Side-chain preferences of a minibinder against a Streptomyces DUF7683 protein

The target is a DUF7683 domain-containing protein from Streptomyces. Its sequence, which may cover only one domain, is: MMMVNRKIYAFSKEDESFVNEIQVPEVSPQVLADVLQVNVENVDYVHDIGPAQALFLERLTGQSLDLTRFDYQLTTLGDDDPEAG

The site is a face of β-strands bearing aromatic and aliphatic side chains, bordered by loops rich in acidic residues. The starting design is a 94-residue minibinder: MNKKELEELIELIKRYIEELMKLGGGIAVVEIPKEEISEDNLEEVLASLIRFIKRKHPNGLQGVLIQRPDPDLTIVTITIGEAIITIVVEKENN

All structures and binding effects described here come from computation, and none has been measured. Each candidate is made from, and compared with, the best design so far, called the reference. Initially this is the starting design, which the model cannot place reliably on the target.

Carrying E43A+L61I, the binder is predicted to bind worse than the reference. The mutations remove a carboxylate from its second helix and introduce β-branching into a loop. Neither design has a dependable pose, so contacts cannot explain the decline.

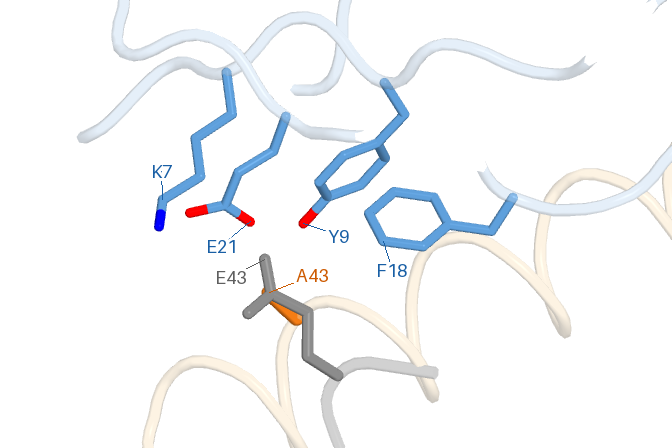
E43A near target Lys7, Tyr9 and Glu21, with the old side chain gray, the new one orange and target residues blue. Here and below, any dashes link polar atoms that lie close in one sampled model; a bond that most other predictions lack is treated as absent in the text.

Per the model, R51F+I66L probably does not alter affinity for the target. An aromatic ring replaces a positive charge on the binder's second helix, while its second strand exchanges one aliphatic residue for another. The binding mode remains undefined, and the reference stands.

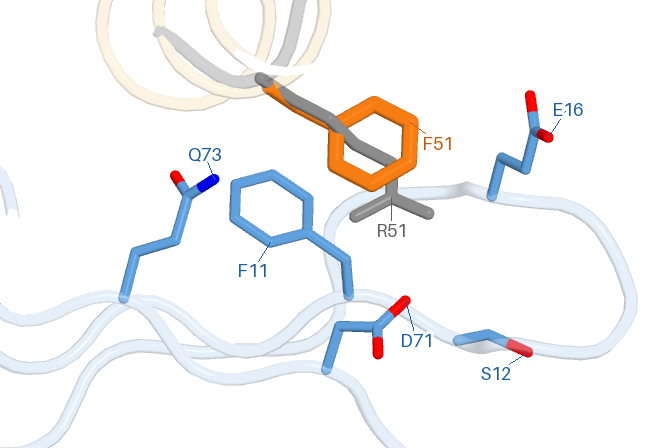
R51F near target Phe11, Glu16, Asp71 and Gln73.

When E43Q+R51E is introduced into the reference, predicted binding is weakened. One charge on the binder's second helix is neutralized and another reversed. The net shift toward negative charge may suit an acidic target poorly, although there are no reliable contacts to support this.

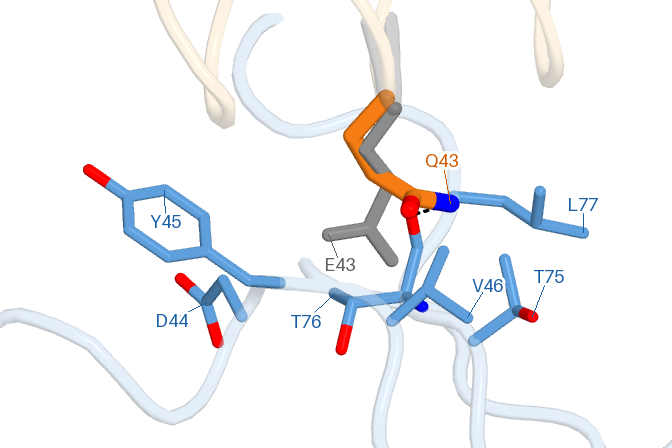
E43Q near target Tyr45, Val46 and Leu77, with the old binder superposed on the new pose.

Following E43D+A47I, the modelled complex is less stable. The binder's acidic side chain is shortened, and a bulky branched residue replaces alanine one helical turn away. With the placement still uncertain, no structural cause can be assigned.

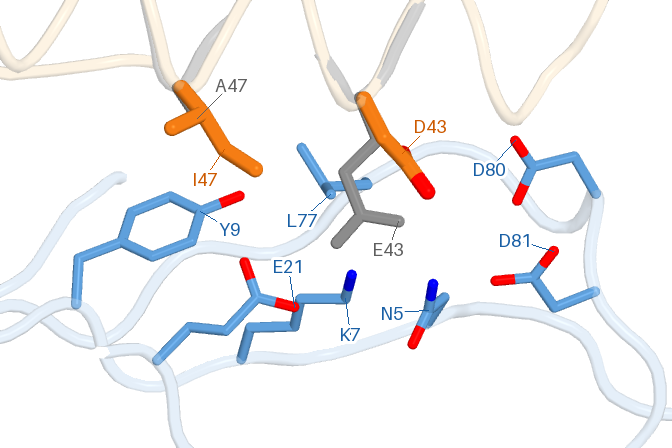
E43D+A47I near target Lys7, Tyr9 and Glu21, with the old binder superposed on the new pose.

On a first computed look, I50L+L61M seems to help binding, and this candidate becomes the reference. A credible pose now emerges, in which binder Leu50, on the second helix, rests against target Val46 and Thr75, while the binder's loop residue Met61 meets target Tyr45. Leucine generally suits helices better than isoleucine, and flexible methionine fits well against aromatic rings. Either could underlie the gain, since the mutations arrive together.

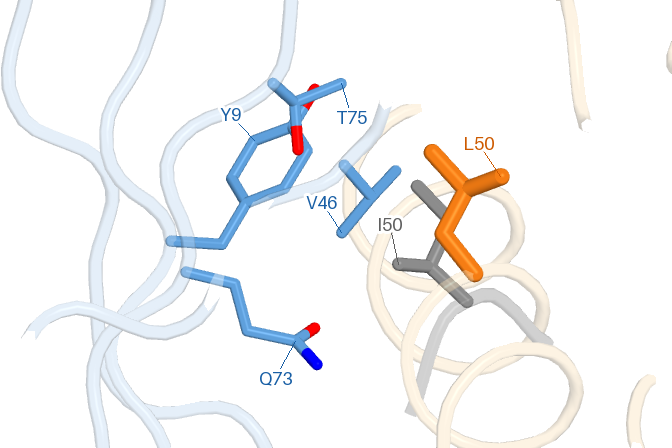
I50L near target Tyr9, Val46, Gln73 and Thr75.

Provided E43S+L50F is present, the binder's hold on the target is expected to loosen. In the reference, binder Glu43 forms a salt bridge with target Lys7 and a hydrogen bond with Tyr9, despite lying near the target's like-charged Glu21. Serine gives up both bonds, instead touching target Phe18 and hydrogen-bonding to Glu21. Binder Phe50 keeps target Thr75 but exchanges Val46 for Tyr9 and Leu77. Binder Lys54 gains a salt bridge with target Asp48 yet loses its bond to the Val46 backbone, and binder Leu46 and Gln62 lose packing. The new interactions apparently fail to repay these losses.

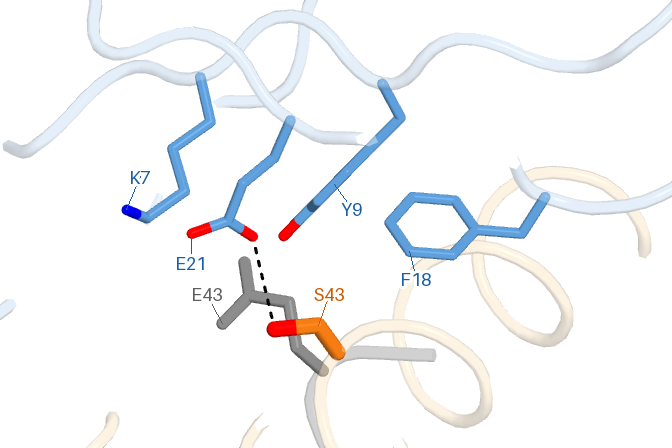
E43S near target Lys7, Tyr9, Phe18 and Glu21.

Carrying E44S+R68K, the binder is computed to bind worse than the reference. Binder Glu44 lies against target Phe18, which the shorter serine only grazes. The binder's loop residue Arg68 pairs with target Asp79, whereas lysine merely brushes Asp81. Although binder Arg51 gains contact with target Glu16, binder Leu46 and Gln67 part from target Leu77 and Asp80, respectively. Reduced reach at either mutated position may be responsible.

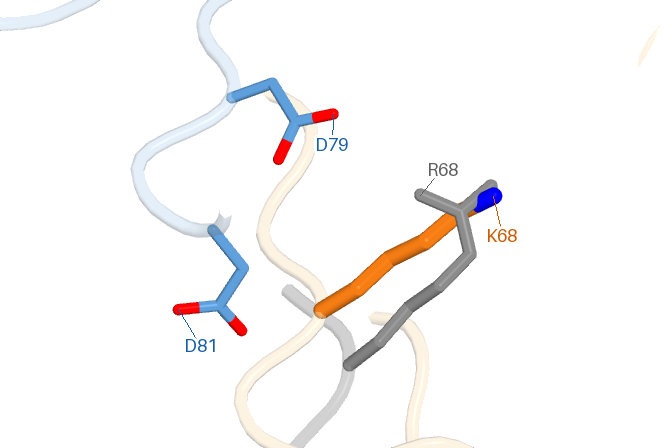
R68K near target Asp79 and Asp81.

Per the model, S48K+L50V probably lowers affinity for the target. Binder Ser48 only skims target Phe11 and Phe18, while binder Leu50 sits against target Val46 and Thr75. The candidate has no trustworthy pose. Valine may be too short to preserve that packing, or lysine may be awkward beside the rings.

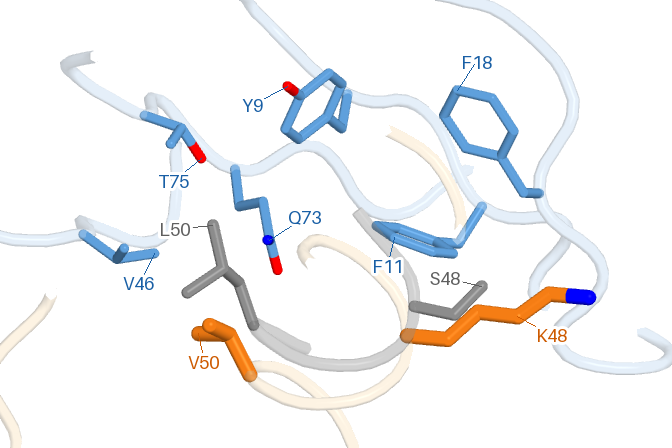
S48K+L50V near target Phe11, Phe18, Val46 and Thr75.

When L46M+R51L is introduced, predicted binding is greatly weakened. In the reference, binder Leu46 contacts target Leu77, and binder Arg51 lies along target Phe11 and Gln73 while forming a salt bridge with Asp71. Leucine cannot supply that charge pair, and methionine reshapes the hydrophobic contact. Either may explain why the binder no longer docks convincingly.

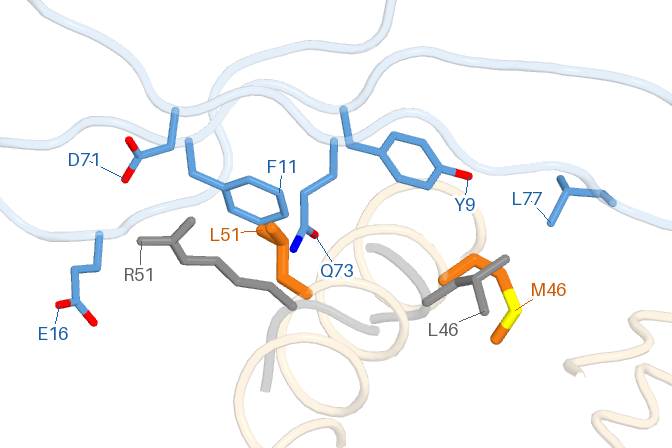
L46M+R51L near target Phe11, Asp71 and Leu77, with the candidate superposed on the reference pose.

Following E43D+L46E, the modelled complex is far less stable, and its geometry becomes uncertain. Aspartate may fall short of target Lys7 and Tyr9, which binder Glu43 reaches. Glutamate at binder position 46 would also put a charge against target Leu77, where shielding it from water is likely to be costly.

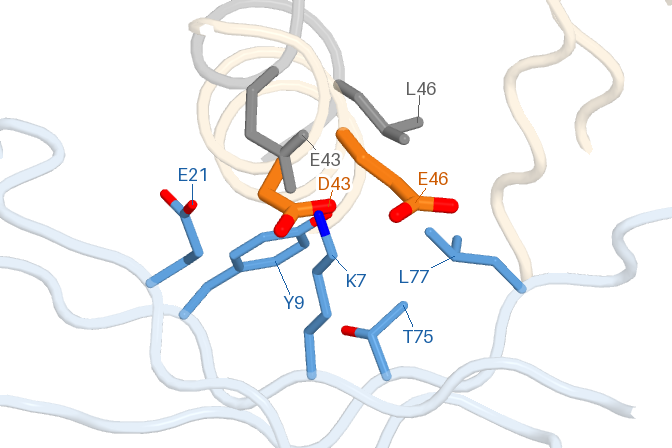
E43D+L46E near target Lys7, Tyr9 and Leu77, with the candidate superposed on the reference pose.

In the prediction, V64A+I66E seems to hurt binding severely. Binder Val64 and Ile66 both form backbone hydrogen bonds with target Gly78, joining the second strand to the target, and Val64 also contacts target Leu77. No reliable pose survives the mutations. Both replacements favor strands less than the β-branched originals, which may undermine the pairing even though its bonds involve only backbone atoms.

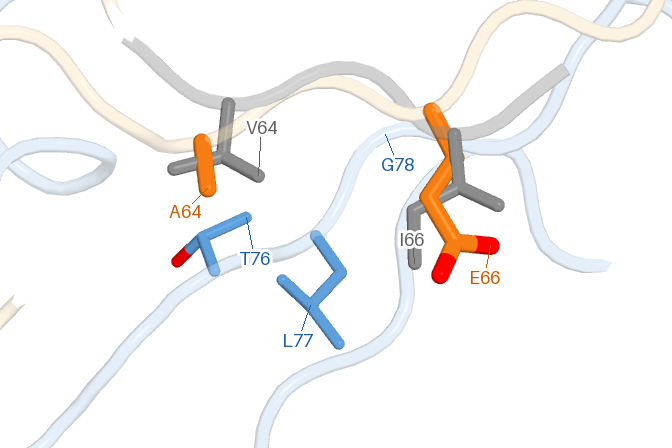
V64A+I66E near target Thr76, Leu77 and Gly78.

Provided E18K+E39K is present, the binder's hold is expected to tighten greatly, and both mutations are carried into the reference. Binder position 18, on the first helix, has no persistent target contact before or after. Position 39, on the second, goes from none to a glancing touch on target Ala84 and Gly85. Elsewhere, binder Arg68 gains a salt bridge and a backbone hydrogen bond with target Asp80, plus a bond to the Asp81 backbone, while binder Gln67 loses its packing on that same Asp80. The mutated residues' own contacts do not explain so large a gain. Two charge reversals plausibly improve long-range attraction to the acidic target, but their separate shares are unknown.

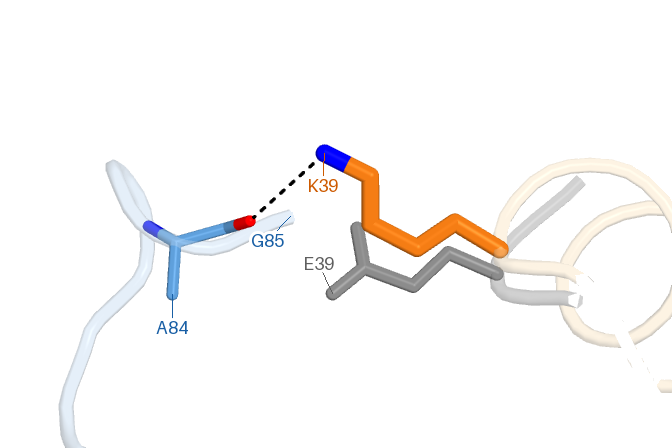
E39K near target Ala84 and Gly85.

Carrying E43Y+K54F, the binder is predicted to bind far worse than the new reference, and it cannot be placed with confidence. Tyrosine lacks the charge that pairs binder Glu43 with target Lys7. Phenylalanine cannot donate the hydrogen bond that binder Lys54 gives to the backbone of target Val46. Aromatic bulk appears to be a poor substitute for at least one of these polar links.

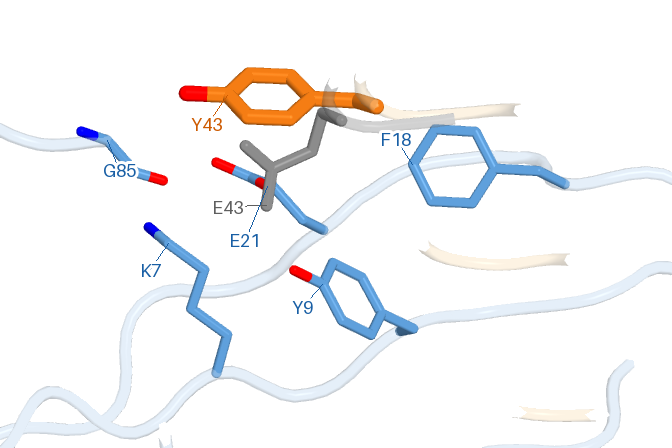
E43Y near target Lys7, Tyr9, Phe18 and Glu21.

Per the model, K22P+R51H probably lowers affinity sharply. Binder His51 retains the arginine's packing against target Phe11 and Gln73 and touches Glu16, but the salt bridge with Asp71 disappears. Binder Lys54 moves from target Val46 to Asp48, and binder Leu46 leaves target Leu77, although the binder's Gln62 and Ile66 gain contacts. Binder position 22 makes no lasting target contact in either form, yet proline could disturb the first helix and so contribute to the loss.

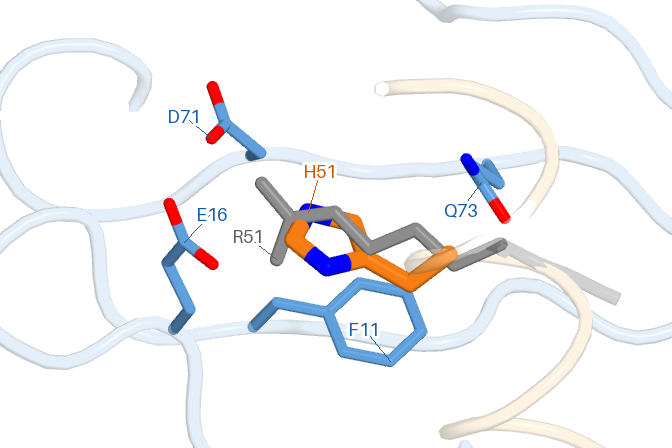
R51H near target Phe11, Glu16, Asp71 and Gln73.

When R51F+I66K is introduced into the reference, computed binding is much weaker. Binder Phe51, like histidine, keeps the packing without the bridge to target Asp71. Binder Lys66 touches target Asp79 but lacks the isoleucine's backbone bonds to Gly78 and Asp80. The pose shifts, and binder Leu46, Lys54 and Val64 also lose interactions, suggesting disruption of both helix and strand. The earlier neutral result with R51F involved a different partner mutation and a design with no defined interface to lose.

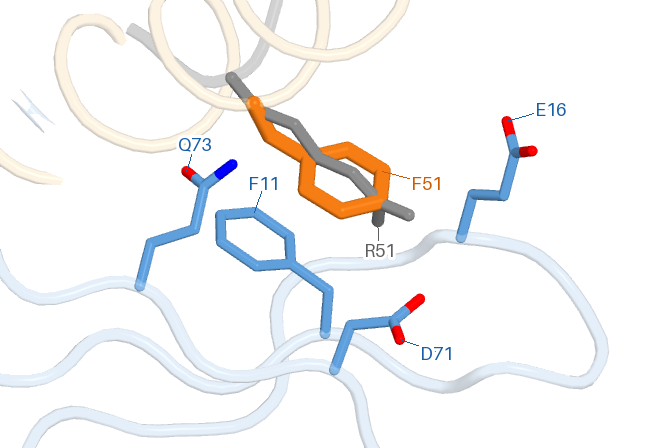
R51F near target Phe11, Glu16, Asp71 and Gln73.

Following R51K+N59K, the modelled complex is far less stable and has no well-defined arrangement. Lysine preserves the charge of binder Arg51 but lacks its flat guanidinium group, which may be needed to engage target Phe11, Gln73 and Asp71 together. Binder Asn59 has no regular target partner, though an effect on its loop cannot be excluded.

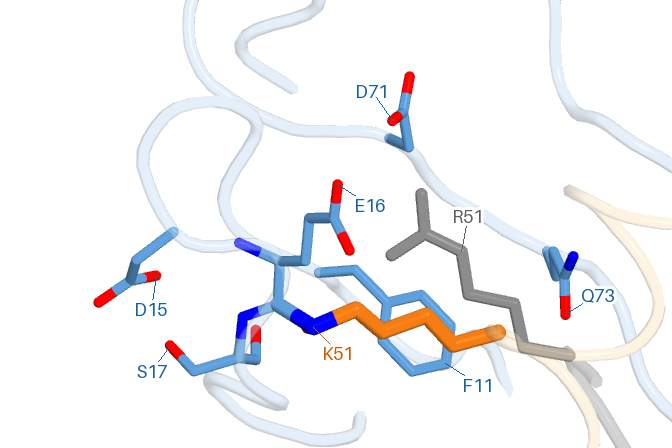
R51K near target Phe11, Glu16, Asp71 and Gln73.

The best design overall carries E18K+E39K+I50L+L61M and is predicted to bind far better than the start. Its sequence is: MNKKELEELIELIKRYIKELMKLGGGIAVVEIPKEEISKDNLEEVLASLLRFIKRKHPNGMQGVLIQRPDPDLTIVTITIGEAIITIVVEKENN

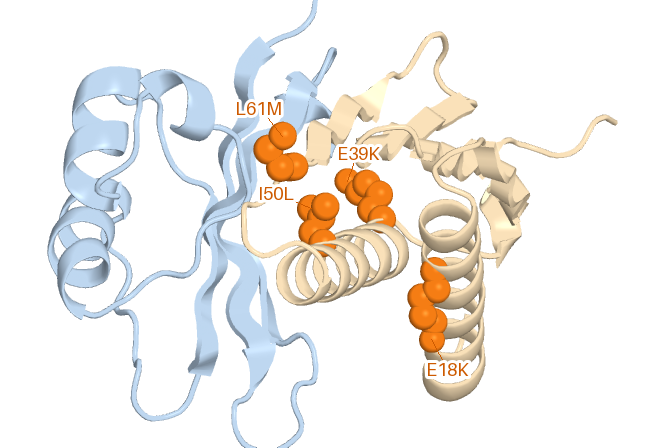
The final complex, with the target pale blue, the binder pale orange and side chains that differ from the start as orange spheres.

Against this target, the predictions favor a binder helix with a hydrophobic center and charged anchors. Binder Leu46 and Leu50 cover target Leu77 and Val46, small Ala47 fits against target Tyr9, Phe11 and Phe18, and Met61 in the following loop meets target Tyr45. The preferred anchors are glutamate at 43 for target Lys7 and Tyr9, arginine at 51 for target Asp71, and lysine at 54 for the target's Val46 backbone, with binder Arg55 also pairing with target Glu16. Alongside the helix, the model favors β-branched binder residues at 64 and 66 for backbone pairing around target Gly78, arginine at 68 for target Asp79 and Asp80, and lysines at the peripheral binder positions 18 and 39.

The predictions argue against replacing the anchors, even with residues of like charge, placing an acid at binder position 46, enlarging or shrinking Leu50, and putting charge into the pairing strand. Because every candidate carries two mutations, each of these single-position preferences remains an inference.